A protein surface crowded with charged side chains is hard to bind, because water already serves those groups well. A binder has to replace the hydrogen bonds it displaces and find enough nonpolar surface to bury in between. The target here, a DksA/TraR C4-type zinc finger domain-containing protein from Streptomyces pristinaespiralis, is rich in arginine and glutamate and poses this problem. No experimental measurements are involved, so every structure and binding effect below is a computational prediction.

Target sequence: MSLDAARSDSLPERLTAHEVGQRLQHERNSRLTQLEAIEQEGNDAPRELMIAQKTSIRRVLAEIDAAFVRLEAGGYGLCEECRRPIPVERLEILPYARCCVGCQRRTS

The binder is a nanobody (VHH), and it starts from this sequence: EVQLVESGGGLVQTGDSLRLSCAASGSTSGITAMAWFRQAPGKQRELVARVDFDGTTHYADFAKVRFTISRDTAKQTVYLQMSSLRPEDTAVYYCAVGAGGRAYWGQGTQVTVSS

Folding the sequences together gives this model.
């Protein structure tokens, strides 16, 4: 299923599903590049630091992929916890955000 | 490519329990999260629950007490245990996964809760 079949009912007025999809793919590619770089430097870094870095990147990759699901499902831009709109400025900086700032603090 | 097959839906009464299953097949090594969504007639599809690759779970408010998501990585299967079902839980329940910058969806399984 392509991104042009994504549901856009919850999108902020100044963001399209295509634009969000492009931003999400860009973030995903950036994280894959970071992971690849860590793997090529693995023998030179402390094992514990390398594991922590990889785990952090993989968690972000999971959030990005979950955001693609929300974009297709028609719930992108709504806080998963409270269902209120996530401020557009937060989505412009962090396109994979699943929660508003208040709910993110409670779940972290 | 990932293929998803849901099962376990049906007609039940208020207060009953159901367990939904979703089996994933195909190129499953790239799956980072598995989720259940639901869509009632005339409404938008909404998240019910998600489980991430590290076992971390996320629930919608309506599901936090009554529903449990779990994943069997060896069987590539995600489950949704639903208890204390109410008429407002009536919907088509969809399994979804995120993998490779894409979303994959099952065909959906109908859950109908009569009063």
């Amino acid at each position: 299923m392509s991104l042009d079949a994504a549901r856009s009912d919850s999108l902020p007025e100044r963001l399209t599903a295509h634009e969000v999809g492009q931003r999400l793919q860009h973030e995903r590619n950036s994280r894959l590049t970071q992971l690849e770089a860590i793997e090529q430097e693995g023998n030179d870094a402390p094992r514990e630091l390398m594991i922590a870095q990889k785990t952090s990147i993989r968690r972000v990759l999971a959030e990005i992929d979950a955001a693609f699901v929300r974009l297709e499902a028609g719930g992108y831009g709504l806080c998963e916890e409270c269902r209120r709109p996530i401020p557009v400025e937060r989505l412009e900086i962090l396109p994979y955000a699943r929660c508003c700032v208040g709910c993110q603090r409670r779940t972290s | 490519e990932v293929q998803l097959v849901e099962s376990g839906g049906g007609l039940v009464q208020t207060g009953d329990s159901l367990r939904l299953s979703c089996a994933a097949s195909g190129s499953t090594s790239g799956i980072t999260a598995m989720a259940w969504f639901r869509q009632a007639p005339g409404k938008q599809r909404e998240l019910v629950a998600r489980v991430d690759f590290d076992g971390t779970t996320h629930y919608a408010d309506f599901a936090k007490v009554r529903f449990t998501i779990s994943r069997d990585t060896a069987k590539q299967t995600v489950y949704l245990q639903m208890s204390s079902l109410r008429p407002e839980d009536t919907a088509v329940y969809y399994c979804a996964v995120g993998a490779g910058g894409r979303a994959y969806w099952g065909q959906g399984t109908q859950v109908t809760v009569s009063s």

Residues are numbered sequentially along each chain, without an antibody numbering scheme. Each step makes one or more swaps in the baseline, the best design so far, and is compared with it. The first baseline is the starting design, which the model cannot place on the target with confidence.

Step 1 pairs F53Q in the binder's CDR2 with A103F in CDR3. Neither original residue has contacts that can be trusted. Applied to this binder, the pair is predicted to be detrimental to binding the target. One aromatic ring leaves and another arrives, but the placement stays uncertain and neither swap can be blamed alone.

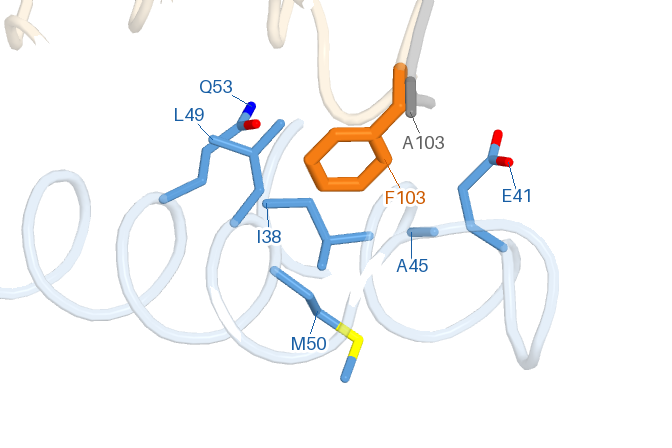
A103F near target I38, E41, A45, L49, M50 and Q53, with the old binder laid onto the new pose; in the close-ups the old side chain is gray, the new one orange and target residues blue. In every panel, a dashed line is a polar contact in that particular model; some don't hold up in repeat predictions, and the text doesn't count them.

Step 2 tries A103G, removing the methyl group of a CDR3 alanine with no established partner. Our model suggests that this hinders recognition of the target, and the baseline stands. Glycine makes a loop more flexible, but with the binder still unplaced, there are no contacts to explain the result.

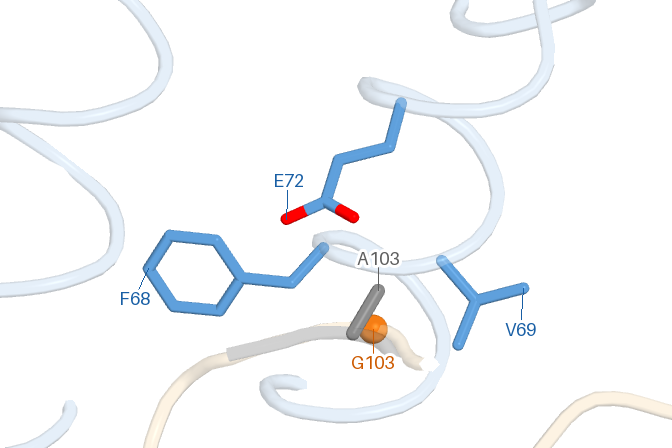
A103G, with target F68, V69 and E72.

Step 3 is G100W, which puts the largest side chain on a CDR3 glycine whose surroundings are undefined. With G100W introduced, predicted affinity for the target holds about steady. The indole offers plenty of surface to bury, yet no convincing binding mode appears, and the swap is not kept.

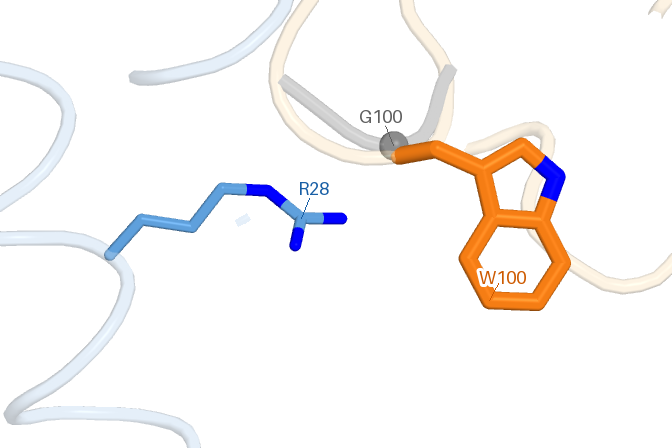
G100W, with target R28.

Step 4 combines G100V and R102K, at CDR3 positions with no reliable contacts. From what the model says, the combination likely diminishes binding. Valine restricts the backbone, and lysine keeps arginine's charge with fewer hydrogen bond donors. The complex remains too uncertain to say which matters.

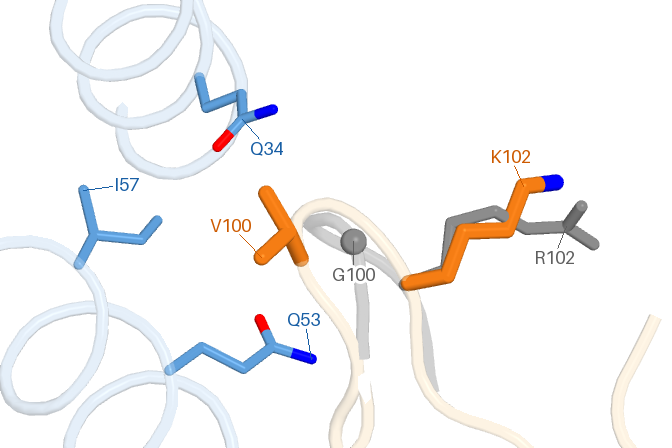
G100V and R102K near target Q34, Q53 and I57, with the old binder laid onto the new pose.

Step 5 returns to the unplaced CDR3 alanine with A103H. Applied to this binder, the polar ring is predicted to be detrimental to binding. There is still no dependable pose to interpret, and the alanine stays.

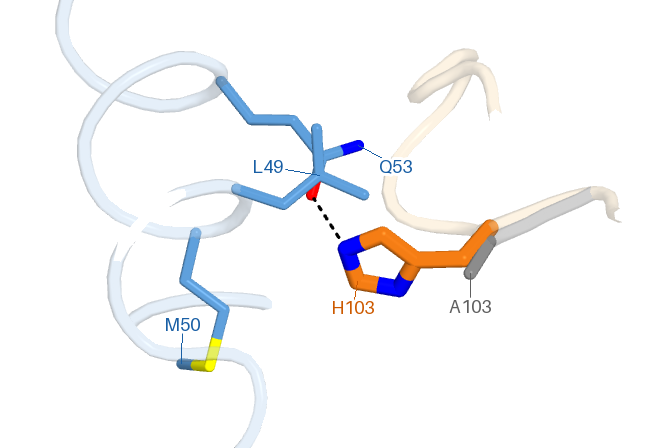
A103H near target L49, M50 and Q53, with the old binder laid onto the new pose.

Step 6 is Y59K, trading a CDR2 tyrosine of unknown role for a flexible, positively charged chain. Our model suggests that Y59K hinders recognition of the target. The binder again fails to settle, so the cause is unclear.

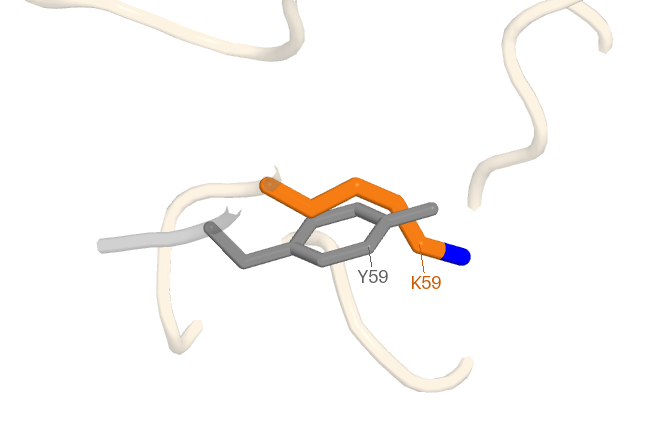
Y59K, with no target residue close enough to be drawn.

Step 7 tries G100L on the CDR3 glycine, which still has no known partner. With leucine introduced, predicted affinity falls and the placement remains unresolved. None of the nonpolar side chains tried at this position has helped, and the starting design is still the baseline.

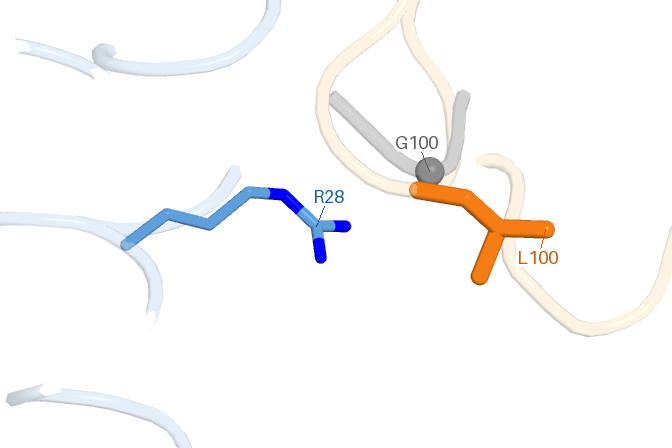
G100L, with target R28.

Step 8 moves to CDR1 with A33F, replacing an alanine that has no defined contacts. From what the model says, A33F likely enhances binding by a large margin. The binder now takes up a well-defined position, with F33 resting against D65, A66 and V69 on a target helix. The small target A66 plausibly leaves room for a ring, while V69 gives it a nonpolar neighbor. Filling this spot seems to anchor the rest of the interface. A33F becomes part of the baseline.

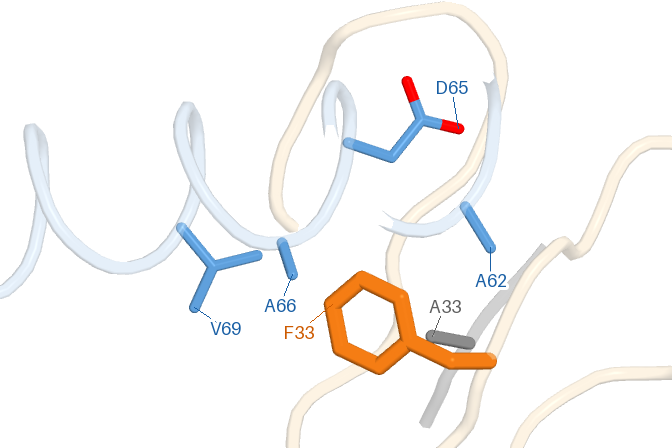
A33F, with target A62, D65, A66 and V69.

Step 9 is F53V in CDR2, where the phenylalanine now lies against target R58 and R59. Applied to this binder, F53V is predicted to be strongly detrimental to binding. The valine keeps no consistent contact with the target. A flat ring can lie along arginine's carbon chain and guanidinium group, and a short, branched side chain probably cannot reach them, even though it is also hydrophobic.

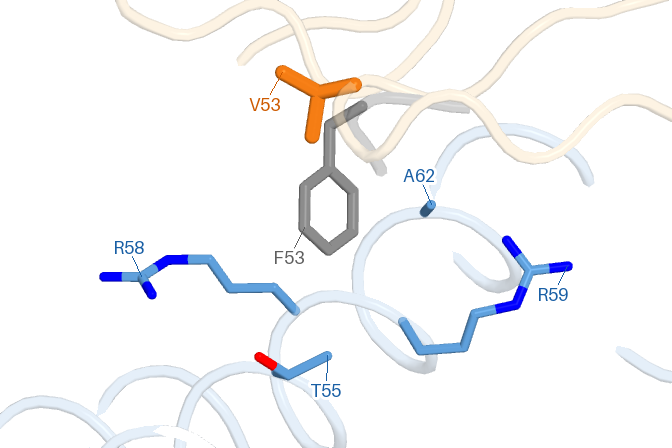
F53V, with target T55, R58, R59 and A62.

Step 10 joins F33Y in CDR1 with V97F in CDR3. The binder's F33 sits on target D65, A66 and V69, while its V97 only grazes V69. Our model suggests that the pair hinders recognition of the target. Y33 keeps A66 and V69 but loses D65, and the binder's T32 also stops packing against D65. F97 gets no more from V69 than valine did. The added hydroxyl or the extra ring may nudge CDR1 off the helix, but the two effects cannot be separated.

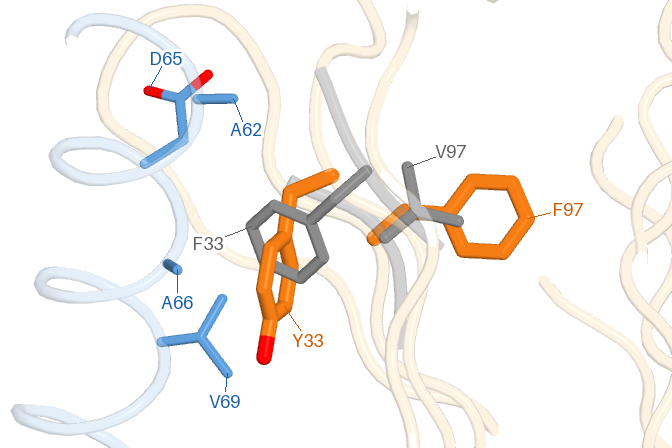
F33Y and V97F, with target A62, D65, A66 and V69.

Step 11 tests F53Q by itself, again replacing the ring that covers target R58 and R59. With F53Q introduced, predicted affinity falls, though less steeply than with valine. Glutamine finds no lasting partner, and new packing between binder D52 and target A62 does not make up the loss. Since a polar and an aliphatic replacement both lose the arginines, the broad aromatic face is probably what matters. F53 stays.

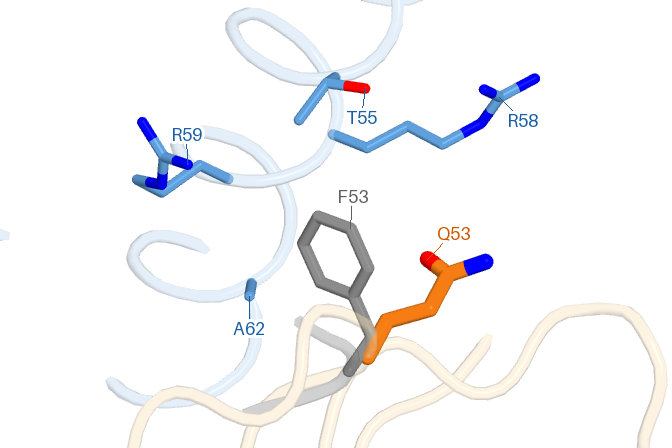
F53Q, with target T55, R58, R59 and A62.

Step 12 is D54G, at the neighboring CDR2 aspartate that forms a salt bridge with target R59. From what the model says, D54G likely diminishes binding sharply. Glycine makes no stable contact. Binder D52 picks up target A62, but the framework's D61 loses both its packing and its backbone hydrogen bond with target E81. The salt bridge may therefore help hold the whole binder in register, though a looser CDR2 backbone could also contribute. The aspartate is retained.

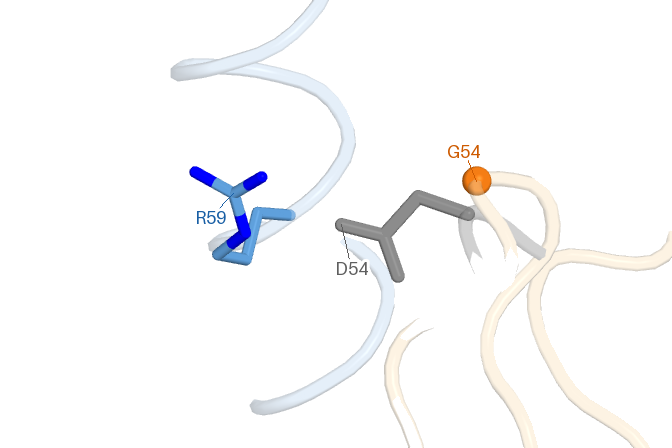
D54G, with target R59.

Step 13 tries G100Q in CDR3, where the glycine only brushes target R28 and D65. Applied to this binder, G100Q is predicted to be neutral for binding. Glutamine could in principle hydrogen bond with either residue, but its contact is just as marginal, perhaps because the side chain stays mostly in water. The baseline is unchanged.

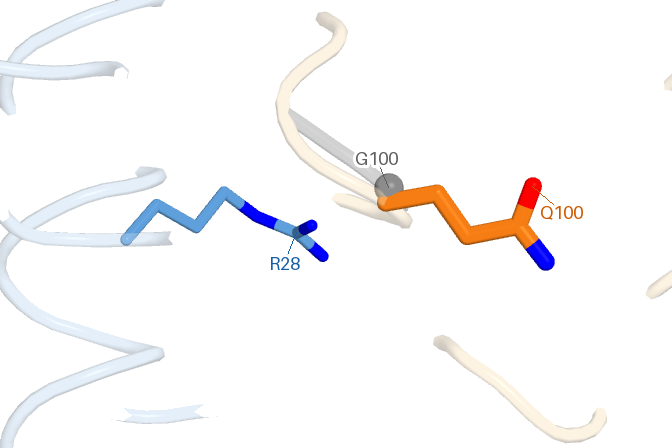
G100Q, with target R28.

Step 14 brings together H58Y in CDR2 and G101L in CDR3. The binder's H58 leans on target R98, and its G101 makes a backbone hydrogen bond to target D65. Our model suggests that the pair enhances recognition of the target. Y58 keeps the contact with R98 and adds a hydrogen bond to target E63, which its longer reach and hydroxyl probably allow. L101 keeps the backbone bond and nestles among target M1, L24, Q25, R28, I64 and F68, a largely nonpolar patch that glycine had no side chain to cover. The backbone of binder G100 also gains a hydrogen bond to D65. Both swaps look chemically useful, but neither is tested alone, and they enter the baseline together.

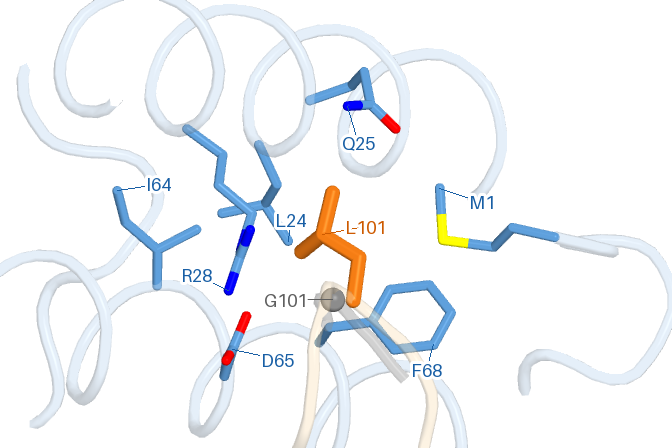
G101L, with target M1, L24, Q25, R28, I64, D65 and F68.

Step 15 is T32G in CDR1. The threonine packs against target A62 and D65 and hydrogen bonds to D65. With T32G introduced, predicted affinity holds roughly steady. Glycine retains only a faint contact with A62, while the framework's Q44 gains a hydrogen bond to the backbone of target G74. The threonine may be dispensable because the CDR3 backbone also bonds to D65, or the new bond may offset its loss. With no gain, T32 stays.

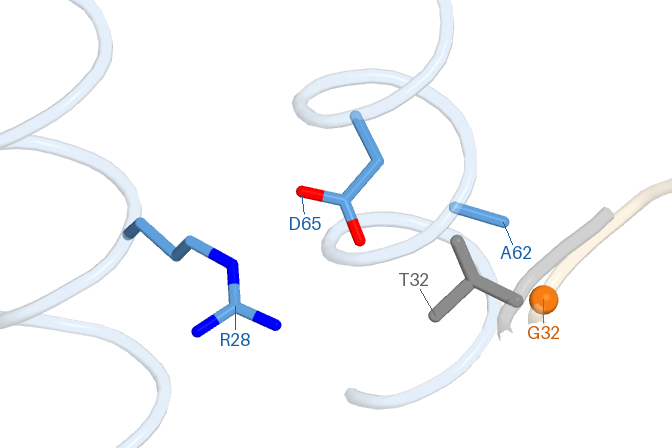
T32G, with target R28, A62 and D65.

Step 16 combines F33L in CDR1 with Y59R in CDR2. The binder's F33 covers target D65, A66 and V69, and its Y59 has only a glancing contact with target E81. From what the model says, the pair likely has little effect on binding. L33 holds D65 and A66 but gives up V69, and R59 of the binder makes no steady contact despite the nearby glutamate. Elsewhere, binder F37 gains target A73 and binder F53 gains target A62. A small shift may let leucine stand in for the ring, at least in this combination. Neither swap is carried forward.

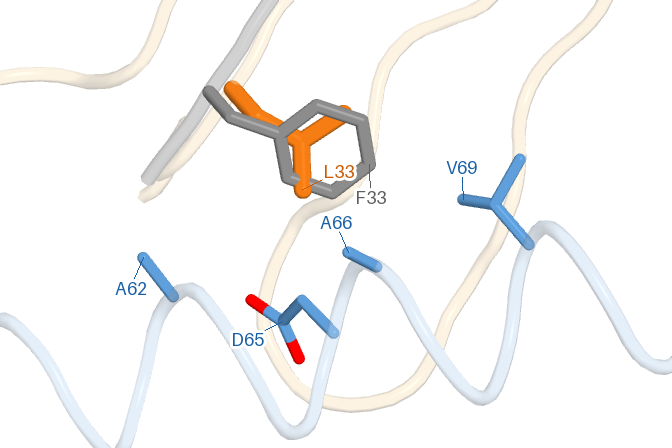
F33L, with target A62, D65, A66 and V69.

Step 17 revisits A103G in CDR3, where the alanine now packs against target V69. Applied to this baseline, A103G is predicted to be beneficial for binding. Glycine only skims target F68, V69 and E72, and binder Q44 gains the hydrogen bond to the backbone of target G74. Losing the methyl may let the loop relax and the framework settle, although that same bond appeared in step 15 without a net gain. The swap is kept. It was unfavorable in step 2, which shows how a result in an unplaced binder can reverse once an interface exists.

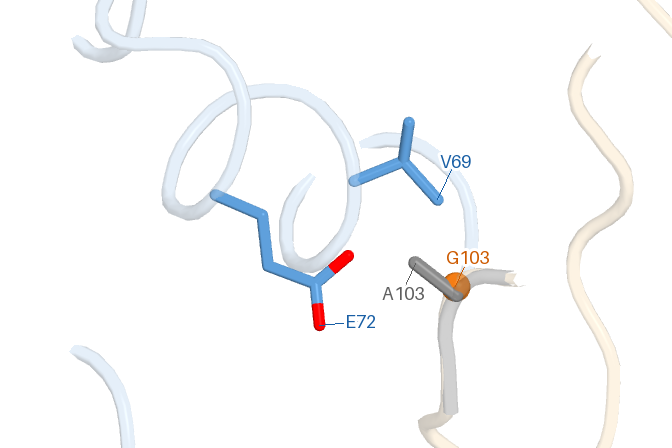
A103G, with target V69 and E72.

The best design overall carries A33F, H58Y, G101L and A103G. It is predicted to bind far better than the starting design, with a confidently modelled interface.

Final sequence: EVQLVESGGGLVQTGDSLRLSCAASGSTSGITFMAWFRQAPGKQRELVARVDFDGTTYYADFAKVRFTISRDTAKQTVYLQMSSLRPEDTAVYYCAVGAGLRGYWGQGTQVTVSS

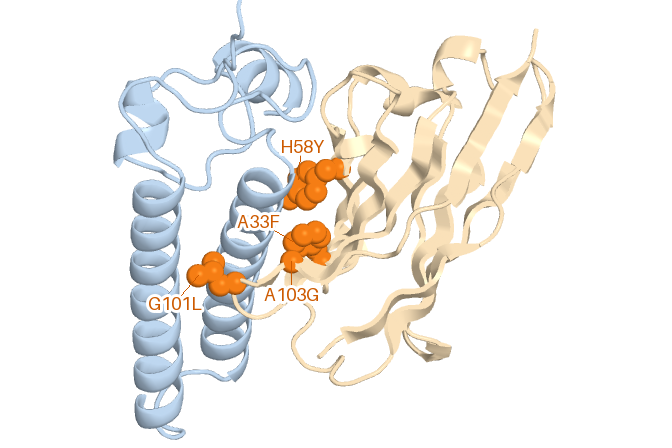
The whole final complex, with the target pale blue, the binder pale orange and the side chains that differ from the start shown as orange spheres.

The predictions favor a binder that covers the nonpolar spots on the target's helices and pairs with the charges around them. Binder position 33 needs a sizeable hydrophobic side chain over target D65, A66 and V69, with phenylalanine the best supported. Position 53 wants an aromatic ring against target R58 and R59, and position 54 an acid for R59. Leucine at 101 and tyrosine at 58 are favored as a pair, the first lying among target L24, I64 and F68, and the second spanning target E63 and R98. Once the binder is anchored, glycine is preferred at 103, and the CDR3 backbone at 100 and 101 supplies hydrogen bonds to target D65.

Other modelled contacts come from positions that were never varied. Binder F37 and W105 rest on target V69, while salt bridges link binder R50 to target E63 and E80, binder D61 to target R106, and binder K64 to target E81. The predictions argue against losing the ring at binder position 53 or the acid at 54, and against combining tyrosine at 33 with phenylalanine at 97. They give no reason to add a side chain at position 100.